The binder covers a mostly helical patch of its target, where nonpolar side chains lie among charged ones and one helix runs out into a loop. The target is a DUF721 domain-containing protein from a Candidatus Saccharibacteria bacterium, possibly just one domain of it, and the binder is a nanobody.

Target sequence: MQSLQDIMGNRNFDEPVEVTVIKDFVRKQFQMDVGVYLQTHSITITTPSSGLAGSLRPLLHKLKKELKTEKKLFIRIG

Starting nanobody: QVQLVESGGGVVQTGDSLMLSCTVSGHISSDYYAGWFRQTPRKQREFVAAITSILGLTIYGNSVKGRFTVSRDNAKNMVYLRMNSLKPEDTAVYFCAVLRSGPPLSRPAENYDYWGQGTQVTVSS

Co-folded model of the target and the binder:
């Protein structure tokens, strides 16, 4: 309760947990950086690499499941 | 019906590395989330790290990010915490914990269903 609420308490330096988790996963698995943007109903992952985008697309189902998020996940090249 | 046993604690010096292990056994499938917590005598349990089951998604407490790494081996039912660049303020009893149903990557200790007995880590100056 306290740790999650503290993060949700809007510290200026804290990213939303989903942003951090996705970025860390991509760095660990692919040694690459991505942008991650949260909106009301979606999470968009951005990369200039079409190769990374192609590698991430088949993982979005598992990523959504393990984040247990209601948001739809998208990838954009850019 | 689920048992957690931590090992690997000890006395080390500032700057050292240490690896903690947690053996998860009993009536549990590999589809669980795991976490590490730590406690000093005068403070409540502090969240250290958590990891999911399939992709191994991770989060860390702010005081340990960049220095600690949580990982797991599902074939062995083991959860690990590698601690690098240890400081005296890392001195604590470290607990592993398992969450079977609930939000993944949970920071609150009360969300975790099963707990180990803890292992002491002492970092001297």
């Amino acid at each position: 309760m306290q740790s999650l609420q503290d993060i949700m308490g809007n510290r200026n330096f804290d990213e939303p947990v989903e942003v951090t988790v996705i970025k860390d996963f991509v760095r660990k698995q692919f040694q690459m950086d991505v942008g991650v943007y949260l909106q009301t109903h979606s999470i968009t992952i951005t990369t200039p690499s079409s190769g990374l985008a192609g590698s991430l697309r088949p993982l979005l189902h598992k990523l959504k499941k393990e984040l247990k998020t209601e948001k739809k996940l998208f990838i954009r090249i850019g | 019906q689920v048992q957690l046993v931590e090992s690997g604690g000890g006395v080390v010096q500032t700057g050292d590395s240490l690896m903690l292990s947690c053996t998860v056994s009993g009536h549990i499938s590999s589809d669980y989330y795991a976490g590490w917590f730590r406690q000093t005598p005068r403070k409540q349990r502090e969240f250290v790290a958590a990891i999911t089951s399939i992709l191994g998604l991770t989060i860390y407490g702010n005081s340990v990010k960049g220095r600690f790494t949580v990982s797991r081996d599902n074939a062995k039912n083991m959860v690990y915490l590698r601690m690098n660049s240890l400081k005296p303020e890392d001195t604590a009893v470290y607990f592993c914990a398992v969450l079977r149903s609930g939000p993944p990557l949970s920071r609150p200790a009360e969300n975790y269903d099963y707990w180990g007995q803890g292992t002491q880590v002492t970092v001297s100056s």

Numbering runs sequentially along each chain rather than following an antibody scheme. All structures and binding effects here are computed, not measured.

At the start, the binder's CDR2 loop lays L55 and L57 against a nonpolar patch formed by target V21, F25, L63 and L67, while binder residues 52 to 55 hydrogen-bond to target E66. CDR3 reaches target V21, E66 and K68. Each round mutates the reference, meaning the best design so far, and is compared with it. Mutations are always in the binder.

Round 1 tries P104→S/P108→A in CDR3, and predicted binding is essentially unchanged. P104 rested against target E66 and K68, whereas serine hydrogen-bonds to the backbone of E66 and L67 and touches L67 and K68. Binder L105 loses target V21, and position 108 has no steady contact either way. New hydrogen bonds do not guarantee a net gain.

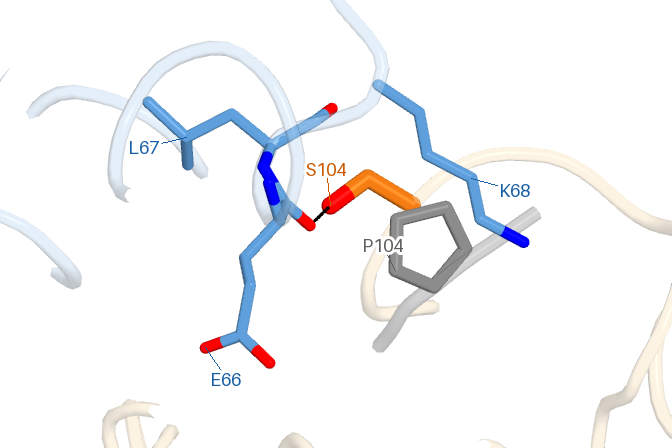
P104→S beside target E66, L67 and K68, with the old side chain gray, the new one orange and target residues blue. Throughout, dashed lines are the polar contacts of just the one model drawn; only those that persist from model to model count as bonds in the text.

The pair T52→S/P104→L, in round 2, is expected neither to help nor to hurt. Serine keeps threonine's hydroxyl and its hydrogen bond to target E66, which probably makes it an acceptable substitute. The pose shifts, and L104 settles against target L67 in place of E66 and K68.

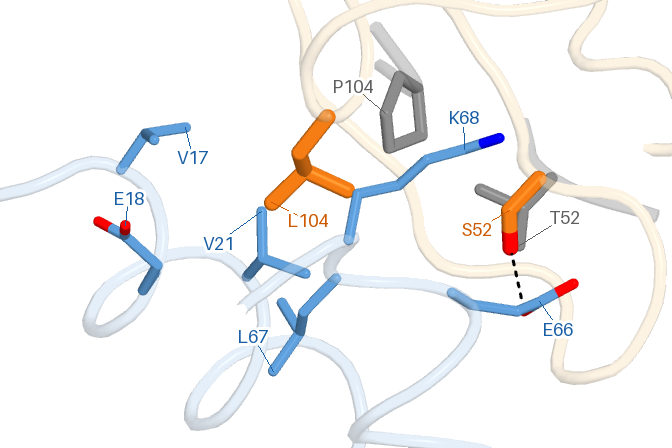
T52→S/P104→L with target V17, E18, V21, E66, L67 and K68.

Round 3 takes P104→L alone, with little predicted effect on binding. This time the leucine lies against target E18, and binder I59 picks up target V17. Leucine's changing partners suggest that it has no well-defined seat here.

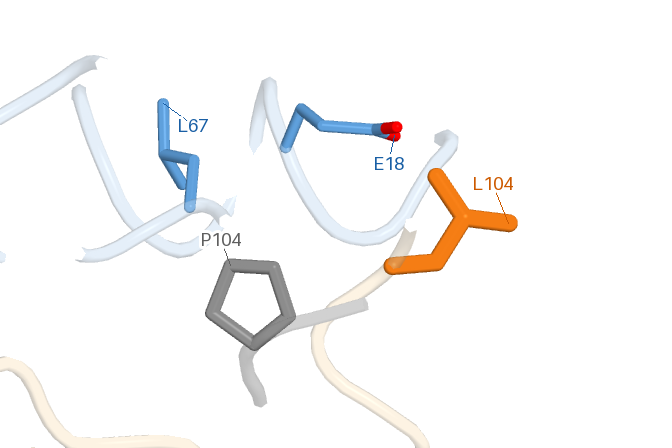
P104→L near target E18 and L67, with the old binder laid onto the new pose.

With E110→V in round 4, expected binding stays about level. This removes a negative charge from CDR3, but neither side chain holds a steady contact with the target. The starting design is still the reference.

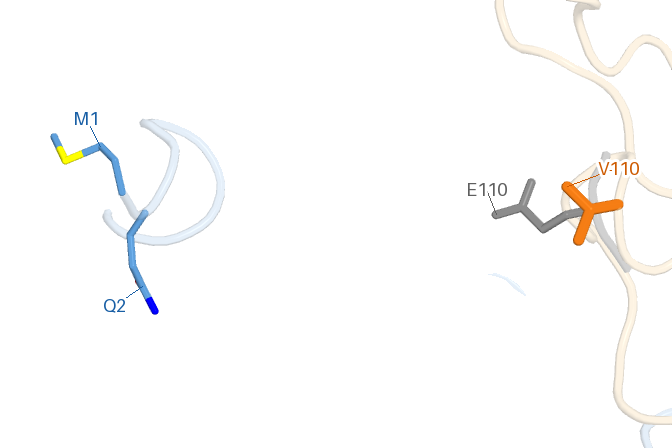
E110→V with target M1 and Q2.

Round 5 combines T52→R/R107→F, which is predicted to impair binding severely. No reliable pose emerges, so the new contacts cannot be read. R107 had no steady target partner, while T52 bonded to target E66. Arginine might seem a natural match for glutamate, but may be too long for this spot. The paired change leaves the cause uncertain.

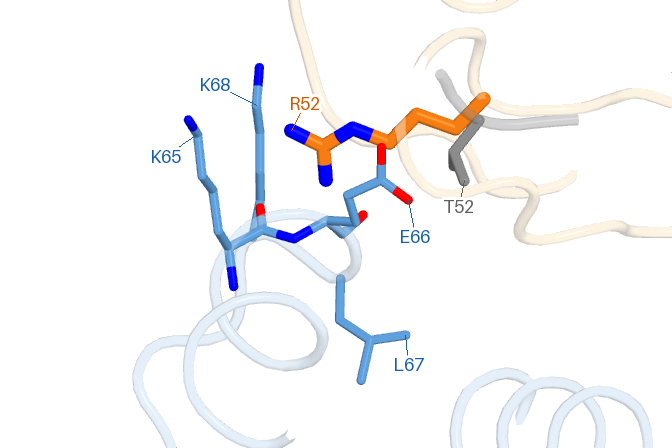
T52→R laid onto the earlier pose, with target K65, E66, L67 and K68.

Round 6 tests T52→I by itself, and it is expected to hurt badly. Again the complex cannot be placed with confidence. Isoleucine is branched like threonine, but is larger and lacks the hydroxyl, suggesting that target E66 needs a small hydrogen-bonding partner here.

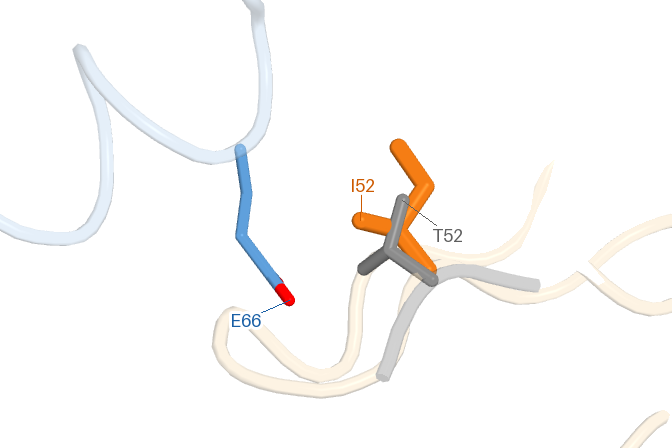
T52→I laid onto the earlier pose, beside target E66.

In round 7, L99→G is predicted to improve binding, and it enters the reference. Neither residue at this CDR3 position touches the target steadily, and the only gain is binder I59 meeting target V17. Glycine may let the loop settle differently, though the contacts do not establish why it is favored.

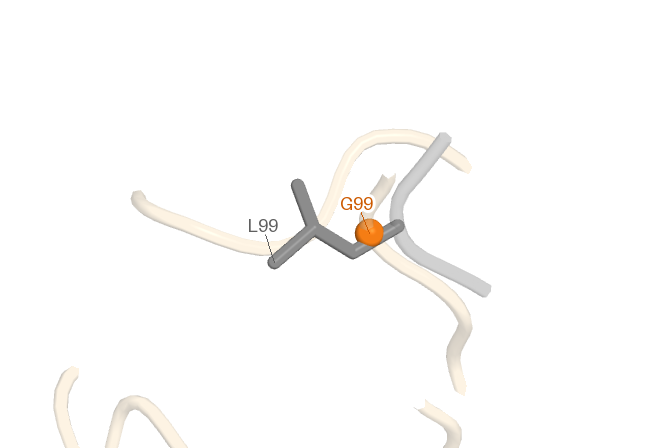
L99→G, with no target residue close enough to draw.

Round 8 brings L55→F/P104→L and a large predicted loss of binding. L55 had nestled against target F25, K62 and L63, and P104 against E66, L67 and K68, but the variant has no trustworthy pose. Since P104→L was neutral in the starting design, suspicion falls on the phenylalanine, although this round does not isolate it.

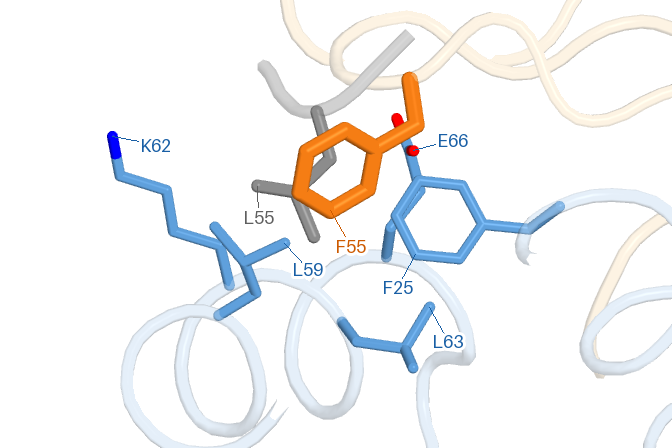
L55→F with target F25, L59, K62, L63 and E66.

I59→W, the CDR2 mutation of round 9, is expected to hurt binding greatly. Isoleucine touched target V17, while tryptophan reaches V21 and hydrogen-bonds to D24. However, the pose shifts, and binder L57 loses target L63, E66 and L67. The large ring seems to make its own contacts at a neighbor's expense.

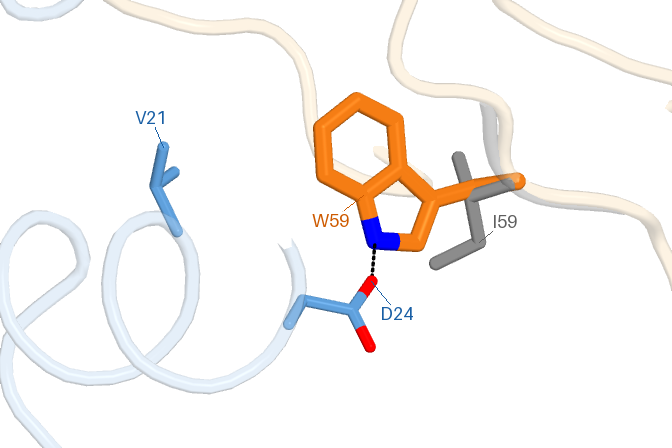
I59→W by target V21 and D24, with the old binder laid onto the new pose.

Round 10 introduces P103→S, which is expected to help and is carried forward alongside G99. The proline had no steady contact, but serine lies against target K68. Binder S101 gains a backbone hydrogen bond to K68, which P104 stops touching, and L105 moves from target V21 to L67. Removing the rigid proline may let CDR3 fit the end of the helix more closely.

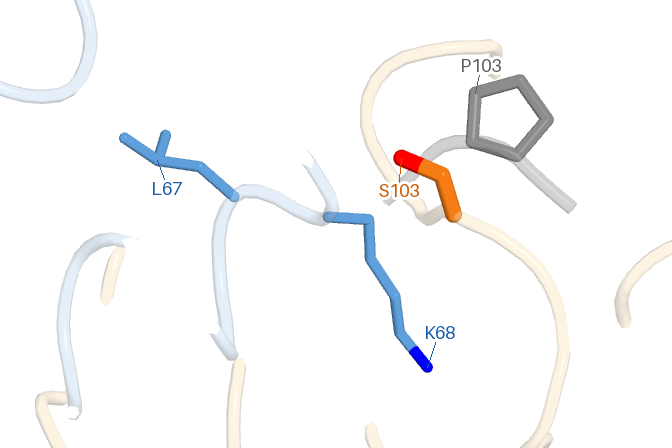
P103→S beside target L67 and K68.

For S53→P/P104→W in round 11, the prediction is improved binding, and both join the reference. P104 had by now no steady contact, whereas tryptophan covers target V21 and hydrogen-bonds to the backbone of E66, a pairing that suits its nonpolar ring and polar NH. P53 gives up serine's hydrogen bonds to E66 and only grazes it, and binder S101 and S103 let go of target K68. The tryptophan is a tempting explanation, but proline may also brace CDR2, so neither can take sole credit.

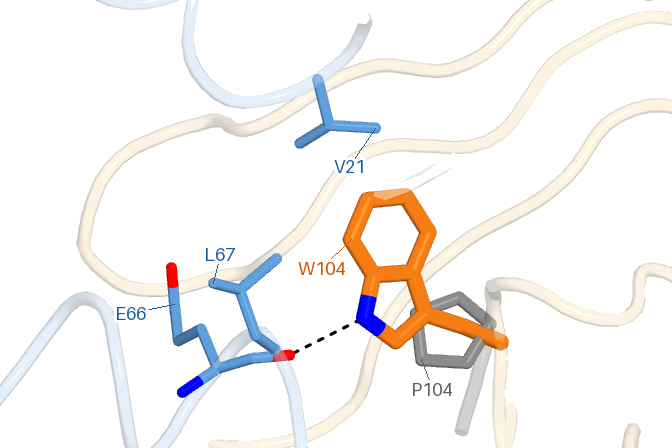
P104→W with target V21, E66 and L67.

Round 12 applies L55→F alone, and it is predicted to impair binding sharply. Phenylalanine keeps leucine's contacts and adds packing against target L59 and E66. Elsewhere, the salt bridge from binder framework K65 to target D24 disappears, as does the backbone bond from binder G102 to target K68. The ring may be too bulky to sit here without disturbing the wider fit.

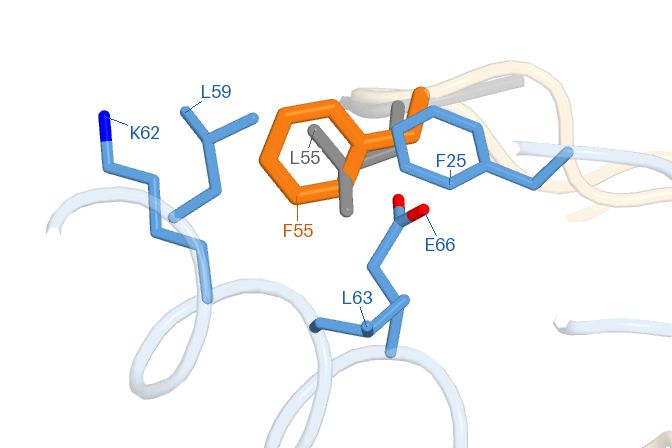
L55→F against target F25, L59, K62, L63 and E66.

Round 13 makes T52→N, which is expected to hurt a great deal. Asparagine still hydrogen-bonds to target E66 and even adds a bond to its backbone, while binder R100 loses its backbone bond to target K68. The contacts hardly explain so large a drop. Together with the earlier variants, it suggests that position 52 needs the small size of threonine or serine as well as polarity.

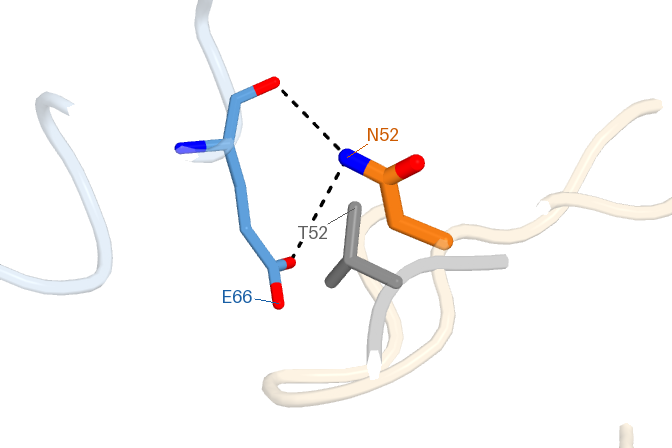
T52→N beside target E66.

In round 14, L55→Y is predicted to impair binding heavily. Tyrosine retains leucine's partners, touches target L59 and hydrogen-bonds to its backbone, yet the bridge from binder K65 to target D24 is lost. Both aromatic replacements break that bridge, which supports the idea that this site fits leucine better than a ring.

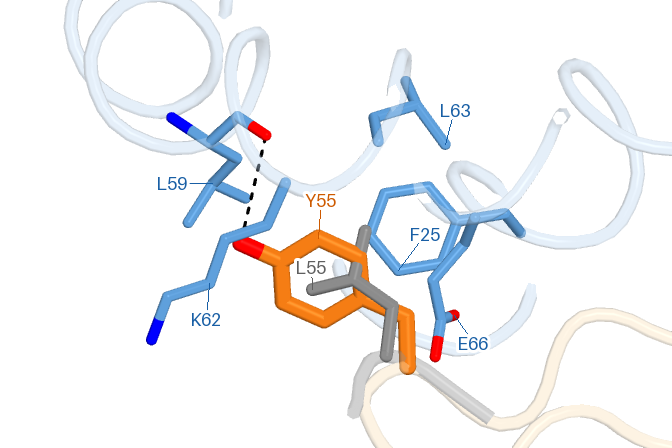
Binder L55→Y with target F25, L59, K62, L63 and E66.

P53→D follows in round 15 and is expected to hurt. Aspartate restores a backbone hydrogen bond to target E66, and binder D31 gains a salt bridge to target K65, but binder R100 and G102 both lose their backbone bonds to target K68. A negative charge near E66 may be unwelcome, or the loop may miss proline's stiffness.

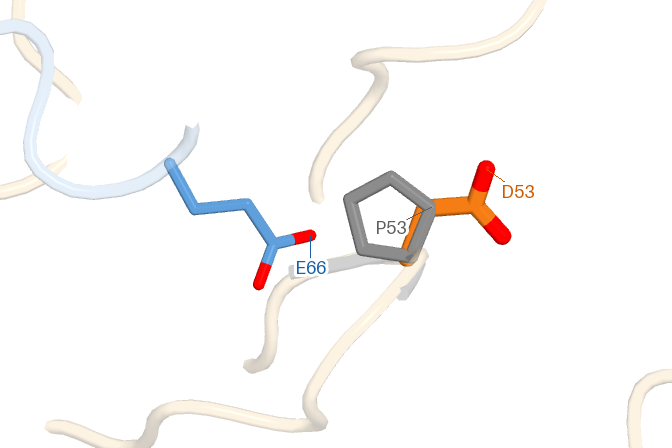
P53→D beside target E66.

Round 16 swaps L57→I, and predicted binding falls steeply. Isoleucine still touches target V21, F25 and L63 but no longer reaches E66 or L67, and new contacts from binder Y33 and L55 do not appear to compensate. The two residues are isomers, so shape is the likely cause: isoleucine branches closer to the backbone and fills the space differently.

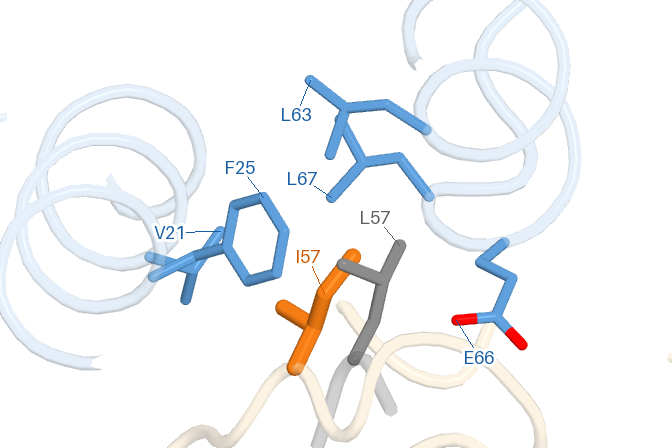
L57→I among target V21, F25, L63, E66 and L67.

Round 17 turns to CDR1 with Y33→W, which is predicted to impair binding. Tyrosine only brushed target K68, while tryptophan presses against it, and binder R100 loses its backbone bond to that lysine. The larger ring may be crowding CDR3's approach.

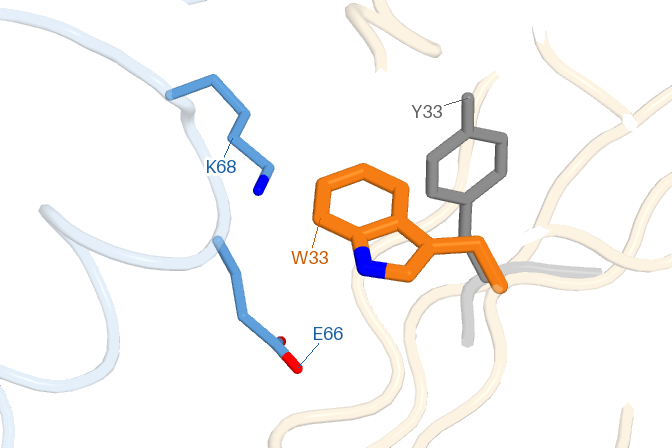
Y33→W near target E66 and K68.

The mutation in round 18, I54→K, is expected to hurt binding. Lysine keeps both the packing against target K62 and E66 and the backbone bond to E66, so no lost contact accounts for the result. Repulsion from target K62 and K65 is one possibility.

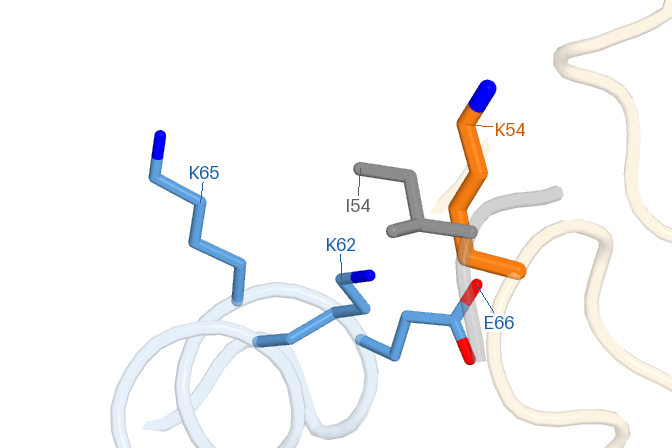
I54→K with target K62, K65 and E66.

Round 19 revisits I59→W on the current reference, and it is predicted to impair binding severely. The contact with target V17 is lost, and tryptophan merely skims target I7. The pose shifts, pulling binder L57 off target V21, L63 and E66. In both backgrounds, bulk at position 59 appears to unseat L57.

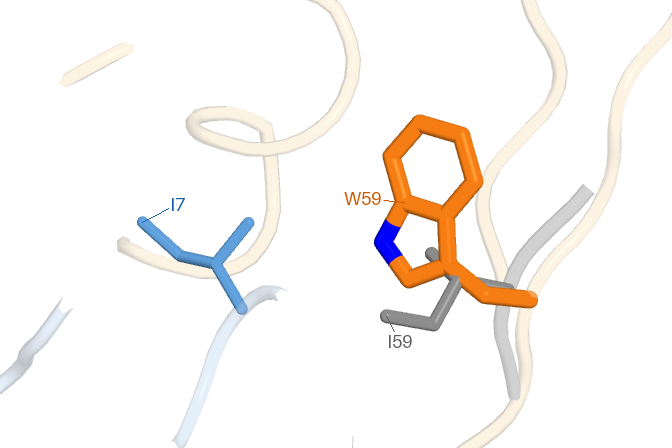
I59→W near target I7, with the old binder laid onto the new pose.

The best design overall is the reference set in round 11, carrying S53→P/L99→G/P103→S/P104→W. Its interface is modelled with confidence, and it is predicted to bind far better than the starting nanobody.

Final nanobody: QVQLVESGGGVVQTGDSLMLSCTVSGHISSDYYAGWFRQTPRKQREFVAAITPILGLTIYGNSVKGRFTVSRDNAKNMVYLRMNSLKPEDTAVYFCAVGRSGSWLSRPAENYDYWGQGTQVTVSS

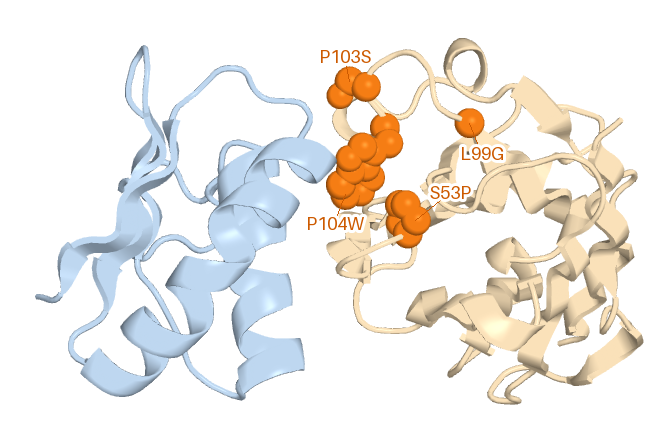
The whole final complex, with the target pale blue, the binder pale orange and side chains that differ from the start shown as orange spheres.

For this target, the predictions favor a closely fitted CDR2. Binder position 52 wants a small hydroxyl side chain for target E66, which also bonds to the backbone of binder 54 and 55. Leucines at 55 and 57 suit the nonpolar patch around target F25 and L63, and isoleucines at 54 and 59 suit target K62 and V17 respectively. In CDR3, the favored residues are glycine at 99, serine at 103 and tryptophan at 104 over target V21, the last tested only together with proline at 53. The backbone bonds from binder R100 and G102 to target K68, and the bridge from binder K65 to target D24, look worth preserving.

The predictions argue against larger residues at binder 52, aromatic rings at 55, isoleucine at 57, tryptophan at 33 or 59, aspartate at 53 and lysine at 54. On this surface, an added contact is a poor bargain in the models when it disturbs the fit of those already there.